# Antibody recognition of a DUF3553 domain

A surface that mixes amides, positive charges and greasy patches poses a chemical problem: a binder must cover the nonpolar parts while replacing the water it strips from the polar ones. Here that surface lies largely on the strands of a DUF3553 domain-containing protein from Alphaproteobacteria, and the binder is an antibody Fv. All structures and binding outcomes are computed, and none has been measured.

Target: MAPDLMFSDSEIVTPGAWIRLPDQPDWGKGQVQSVVGPRVTVNFENRGKQVLNTHAIVLDVVQEARPPRG

Starting binder: VH: EVKLLESGGGLVQPGGSQKLSCAASGFTSSADLLSWVRQAPGKGLEWIGEISIVFGRTNYTPSLKDKFIISRDNAKNTLYLQMSKVRSEDTALYYCAREGLENKFYWGQGTTLTVSS VL: DIVMTQAAFSNPVTLGTSASISCRSSKSVQNAIVLGVLYWYLQKPGQSPQLLIYQTDFRASGVPDRFSSSGSGTDFTLRISRVEAEDVGVYYCAQFFDSPLTFGGGTKLEIK

Co-folded model of the target and the binder:
């Protein structure tokens, strides 16, 4: 299986996407506000705004922000 | 472009209540984070608190949380600050601020609350 | 609460030269997972604050490249090269690594 590496490319995690952090399940779901290189800003339902270092975390995309480009 | 317009300031007697509003126009997102910041005359900026659009989660400066309630009406694209038991030190220019997608940050021009003596 | 400390006045500078404004936090504003973020705002006379720098070292949209910021942990510096008359105002640092968000007291840019 592919490792749960966070890609810093906006094509994978984009503003408006819904995510979770498997290692911080108590933070709940979060909505991505911005992606700038390895920095992802997320508003979490149980933790508020956090600026995350994608080199240090695993995140799962729960729902993409928009339809795939066809 | 997001534009923010605060209203509801004015003269209030000590011990009174006041509700401030901040209406947004332009493109906004459910990921936006809304804040109130105030500035007393001749003083610096003081963060009051914030609310997330999608979750309605609030967070406040602890010394203010018993006096101030932040809420929003997503259908009207409007942020509110309900203030109670106001005192002279609450006299200030009250700004709303909105953090949008892609690190876009917007401030209103502010509305002035004056607590009369 | 994390206390953000700034001197009330910058060292006076001549137009066209560089200025530096320091900001110190009472605690480190970063950890291994969550980046400590420092923001810089400018409030020009009679105006609302405007964002200059977000997340420690990124310029906000429309901010000239003569503004830069650096730092980590507890010590942060905003540098303004080629200071212009329009740069006059009060510069605030702010952190939102830990709640509540706190501003520094502001540093007034002094031009000789």
């Amino acid at each position: 299986m592919a490792p749960d590496l966070m890609f810093s490319d906006s094509e994978i995690v984009t503003p408006g996407a819904w995510i979770r952090l498997p290692d911080q399940p108590d933070w709940g779901k979060g909505q991505v506000q911005s992606v700038v290189g390895p920095r992802v800003t997320v508003n979490f339902e149980n933790r508020g705004k956090q600026v995350l270092n994608t080199h240090a975390i695993v995140l799962d995309v729960v729902q993409e922000a928009r339809p795939p480009r066809g | 472009e997001v534009k923010l317009l605060e209203s509801g300031g004015g003269l209030v007697q000590p011990g009174g209540s006041q509700k401030l509003s901040c209406a947004a126009s332009g493109f906004t997102s459910s990921a936006d984070l809304l804040s109130w910041v105030r500035q007393a005359p001749g003083k610096g900026l003081e963060w009051i608190g914030e609310i997330s659009i999608v979750f309605g989660r609030t967070n406040y400066t602890p010394s203010l949380k018993d006096k101030f309630i932040i809420s929003r009406d997503n259908a009207k694209n409007t942020l509110y600050l309900q203030m109670s038991k106001v005192r002279s030190e609450d006299t200030a220019l009250y700004y709303c601020a909105r953090e949008g997608l892609e690190n876009k940050f917007y401030w209103g021009q502010g509305t002035t609350l004056t607590v009369s003596s | 609460d994390i206390v953000m400390t700034q001197a009330a006045f910058s060292n006076p500078v001549t137009l066209g030269t560089s200025a530096s404004i320091s900001c110190r936090s009472s605690k480190s504003v970063q950890n291994a997972i969550v980046l400590g973020v420092l923001y810089w705002y400018l409030q020009k006379p009679g105006q609302s604050p405007q964002l200059l720098i977000y997340q420690t070292d990124f310029r906000a949209s429309g901010v000239p490249d003569r503004f830069s910021s650096s730092g980590s942990g507890t010590d942060f510096t905003l540098r303004i090269s080629r200071v212009e008359a329009e740069d006059v105002g009060v510069y605030y640092c702010a952190q939102f690594f830990d709640s509540p968000l706190t501003f520094g007291g502001g540093t007034k840019l002094e031009i000789k």

Numbering runs sequentially along each chain. Binder residues are marked heavy or light, and the starting binder is the first running best.

Variant 1. Heavy L to K at position 101 replaces a contact with target P15 and Q33. Light I to W at position 33 replaces one with target I57. These swaps, placed in the running best, shift predicted binding unfavorably. The tryptophan adds target W27 and L52, but the lysine loses Q33, and backbone hydrogen bonds to target Q33 and V51 disappear. The added packing probably cannot repay those losses.

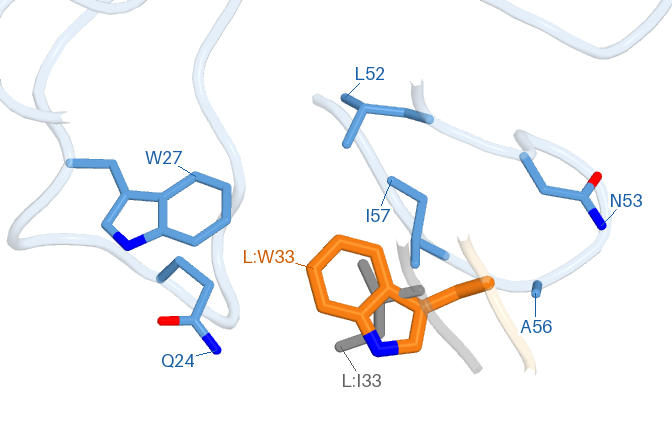
Light I to W at position 33 near target W27, L52 and I57, with the old side chain gray, the new one orange and the target blue. In every panel, a dashed line is a polar contact in that particular model; the text counts only contacts that most of the models share.

Variant 2. Heavy L to F at position 101 revisits target P15 and Q33. Light D to V at 57 removes a salt bridge to target R39, and light F to Y at 58 alters a ring against target V36 and R39. This variant is predicted to bind much like the running best, which stays. The phenylalanine adds target G16 and Q31, the tyrosine keeps both partners, and the valine only grazes R39. New packing may offset the lost charge pair.

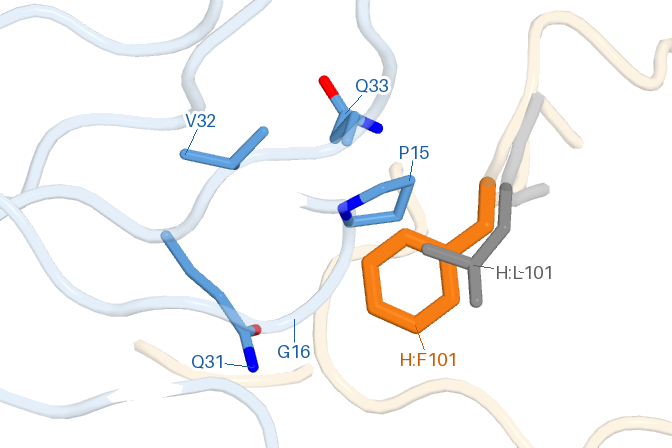
Heavy L to F at position 101 near target P15, G16, Q31 and Q33.

Variant 3. Heavy E99 touches target Q33 and forms a salt bridge with K49. Light L35 lies against target R39 and N53, its backbone bonded to V51. Introduce heavy E to Y at position 99 with light L to G at 35, and predicted binding declines sharply. No reliable pose emerges. Losing a countercharge and loosening a backbone-paired loop are both plausible causes.

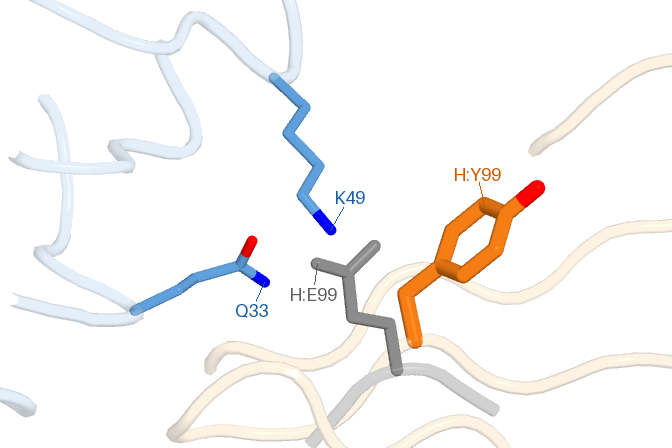
Heavy E to Y at position 99 near target Q33 and K49.

Variant 4. Heavy S to N at position 30 changes a hydrogen-bond partner of target Q31. Light V to P at 34 and V to L at 37 change residues that respectively brush and rest on target V51. Together they shift predicted binding unfavorably. The pose is uncertain, though proline could distort a loop that pairs with the target backbone.

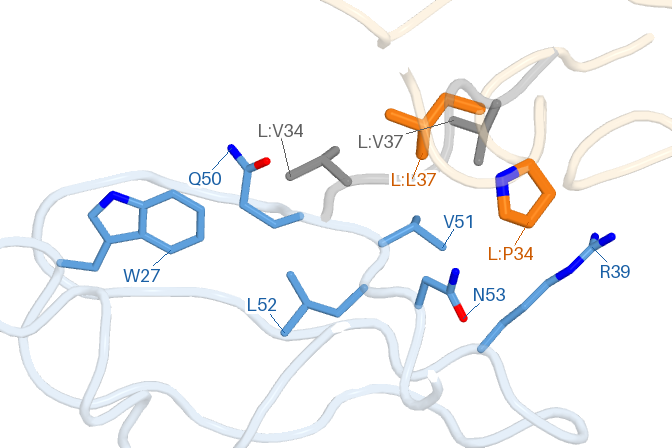
Light V to P at position 34 and V to L at 37, laid onto the earlier pose near target Q50, V51 and L52.

Variant 5. Heavy F to I at position 55 removes a ring from target W18, F44 and E45. Heavy N to K at 103 replaces a hydrogen-bond partner of target S34, and light L to K at 35 changes the leucine against target R39. This variant is a far weaker predicted binder than the running best. Its placement is unresolved, but a lysine beside R39 invites repulsion, and isoleucine offers no aromatic face.

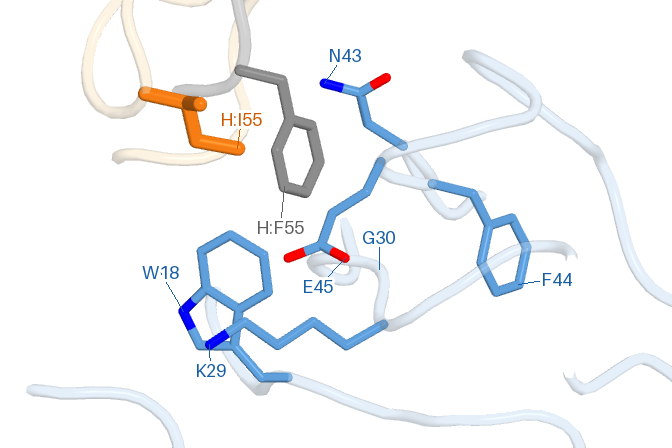
Heavy F to I at position 55 near target W18, F44 and E45.

Variant 6. Heavy G100 skims target Q33, while heavy N103 bonds to target S34. Introduce G to V at position 100 and N to T at 103, and predicted binding declines. Neither new residue holds a contact. Heavy E102 picks up target S34 and T41, but heavy A31 loses target Q31, suggesting that the reshaped loop disturbs its neighbors.

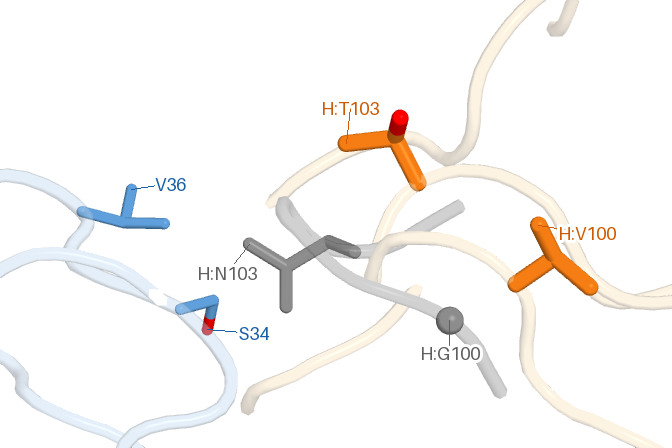
Heavy G to V at position 100 and N to T at 103 near target S34 and V36.

Variant 7. Heavy D to I at position 32 changes a residue at the fringe of target Q33 and N43. Heavy L to V at 33 shortens one resting on target K49. The pair shifts predicted binding unfavorably and leaves the docking unclear. Nonpolar, branched side chains may suit this amide-rich patch poorly.

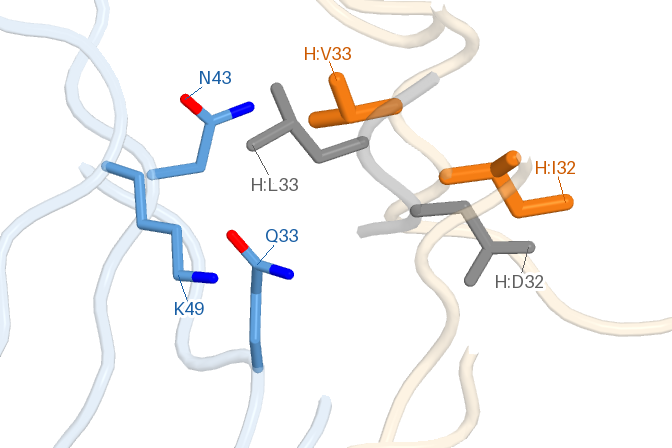
Heavy D to I at position 32 and L to V at 33 near target Q33, N43 and K49.

Variant 8. Heavy A to K at position 31 enlarges a residue whose backbone bonds to target Q31, Q33 and N43. Heavy F to M at 55 replaces the ring against target W18. The variant is expected to bind more weakly than the running best. Without a dependable pose, crowding by lysine and looser packing by methionine remain conjectures.

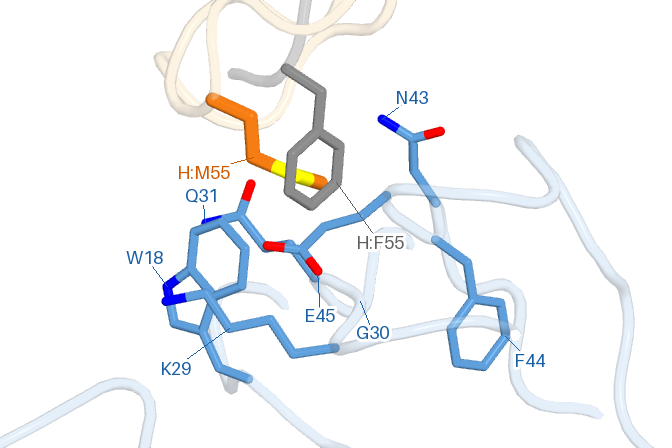
Heavy F to M at position 55 near target W18, F44 and E45.

Variant 9. Introduce heavy F to P at position 55, beside target W18, and heavy N to L at 103, beside target S34, and predicted binding falls. The model settles on no clear arrangement. Proline lacks the ring's reach, and a leucine side chain cannot hydrogen-bond, so either could contribute.

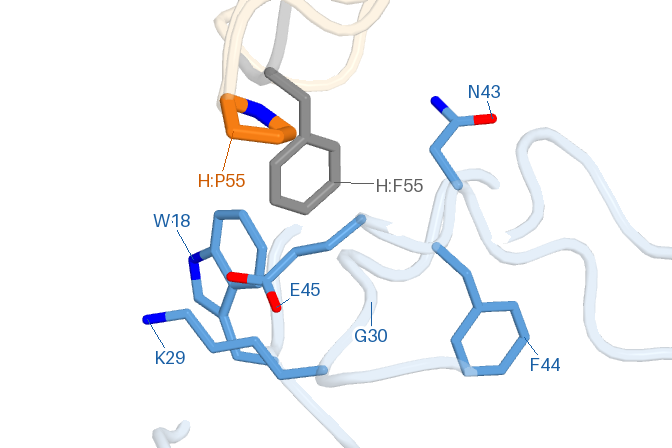
Heavy F to P at position 55 near target W18, F44 and E45.

Variant 10. Heavy F to I at position 55 returns to the target W18 patch. Light D to S at 57 removes the salt bridge to target R39, and light D to E at 98 lengthens a residue with no stable contact. Predicted binding shifts unfavorably, and the geometry is uncertain. Variant 2 tolerates losing that bridge, which casts more suspicion on the missing ring.

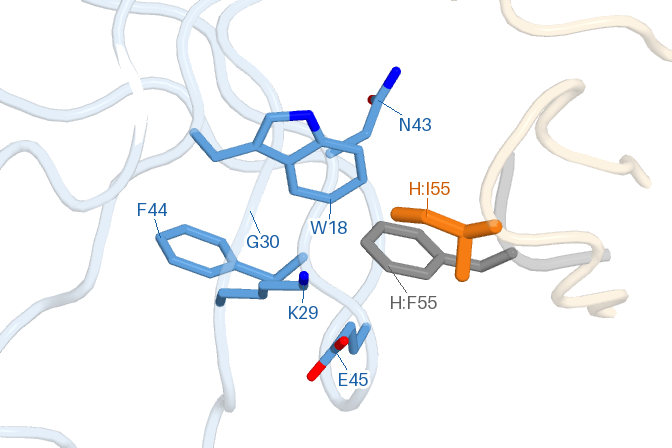
Heavy F to I at position 55 beside target W18, N43 and F44.

Variant 11. Heavy F to D at position 55 and light F to L at 58 remove rings from target W18 and V36, respectively. This variant is a weaker predicted binder than the running best. No trustworthy complex results, but aspartate would bring a charge to an aromatic patch, near the like-charged target E45.

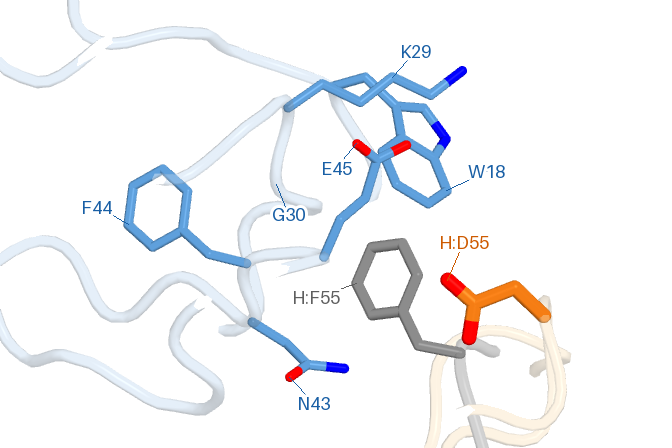
Heavy F to D at position 55 near target W18, F44 and E45.

Variant 12. Heavy R57 lies along target R47 and G48, and light Q55 hydrogen-bonds to target R39 and T41. Introduce heavy R to S at position 57 with light Q to Y at 55, and predicted binding declines. The pose is too doubtful to apportion blame, though serine would cover much less surface than arginine.

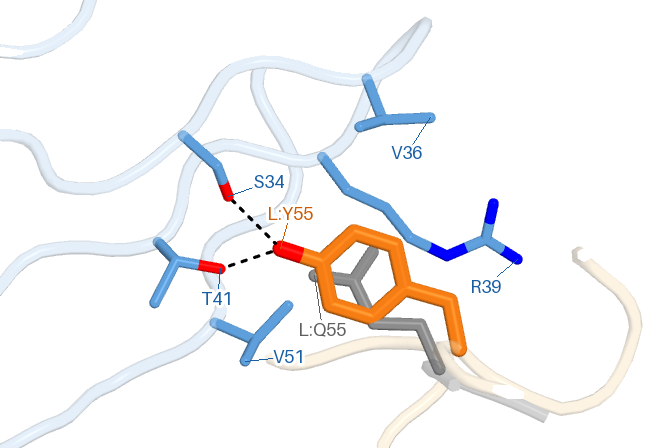
Light Q to Y at position 55 near target V36, R39 and T41.

Variant 13. Heavy L to N at position 33 changes the leucine on target K49. Light Q to N at 30 and T to D at 56 change residues without lasting contacts. These swaps shift predicted binding favorably, and all enter the running best. Heavy N33 hydrogen-bonds to target Q33 and N43, while light N30 stays free. Light D56 forms a salt bridge with target R39, as heavy E50 does with K49. Better polar matching probably outweighs the hydrogen bonds lost by heavy E102 and light Y39.

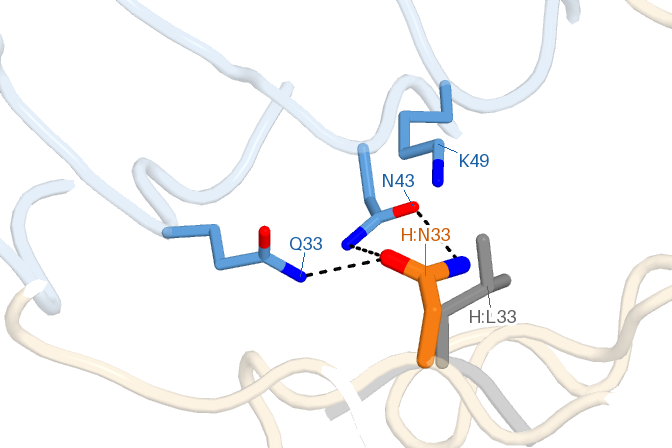
Heavy L to N at position 33 near target Q33, N43 and K49.

Variant 14. Light F to Y at position 97 and P to L at 100 alter residues with no persistent target contact. This variant is a stronger predicted binder than the running best, and both swaps are kept. Neither new side chain engages the target, so the contacts give no direct explanation. The loop may resettle, since light S99 now bonds to the backbone of target R47. Heavy N33 trades its bond to target Q33 for packing on K49.

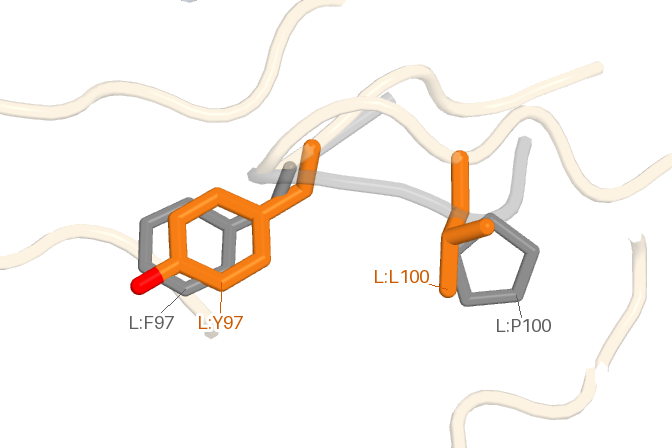
Light F to Y at position 97 and P to L at 100, with no target residue close enough to draw.

Variant 15. Light I33 rests on target A56 and I57, and light Q55 bonds to target R39 and T41. Introduce I to L at position 33 and Q to Y at 55, and predicted binding stays about level, so neither is kept. The leucine reaches target Q24, W27 and L52. The tyrosine bonds to target S34 and T41 but only packs on R39, apparently an even exchange overall.

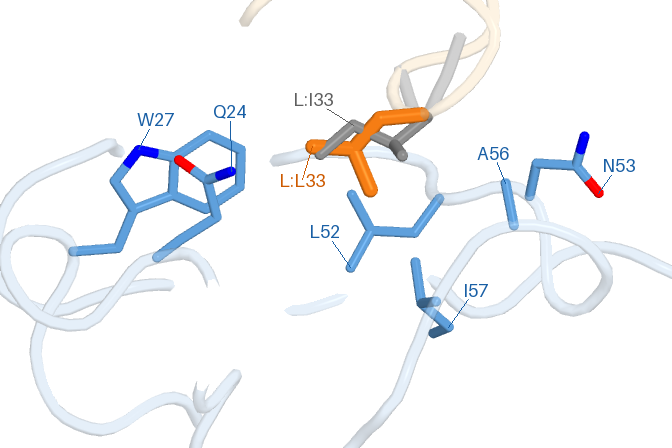
Light I to L at position 33 near target Q24, W27, L52 and I57.

The overall best is variant 14, which includes the swaps of variant 13. It is predicted to bind far better than the start, with a confidently modelled interface.

Final binder: VH: EVKLLESGGGLVQPGGSQKLSCAASGFTSSADNLSWVRQAPGKGLEWIGEISIVFGRTNYTPSLKDKFIISRDNAKNTLYLQMSKVRSEDTALYYCAREGLENKFYWGQGTTLTVSS VL: DIVMTQAAFSNPVTLGTSASISCRSSKSVNNAIVLGVLYWYLQKPGQSPQLLIYQDDFRASGVPDRFSSSGSGTDFTLRISRVEAEDVGVYYCAQFYDSLLTFGGGTKLEIK

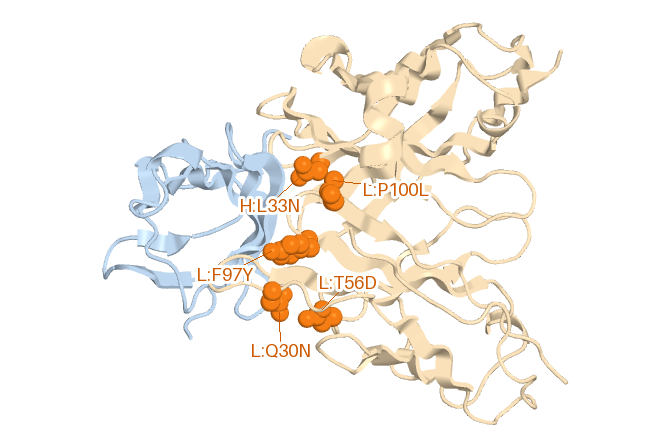
The final complex, with the target pale blue, the binder pale orange and side chains that differ from the start as orange spheres.

The predictions favor acids facing the target's positive charges: heavy E50 and E99 at K49, and light D56 at R39. They favor small polar side chains at its amides, with heavy S30 at Q31 and heavy N33 at N43. Nonpolar light I33 and L35 pack on the target while their backbones pair with its N53 and V51, and light S99 adds hydrogen bonds around target K49. Rings suit heavy 55, against target W18 and F44, and light 58, against target V36.

The predictions disfavor replacing heavy F55, E99 or N103, or putting glycine or lysine at light 35. Because every swap comes with others, these preferences are inferences from combinations.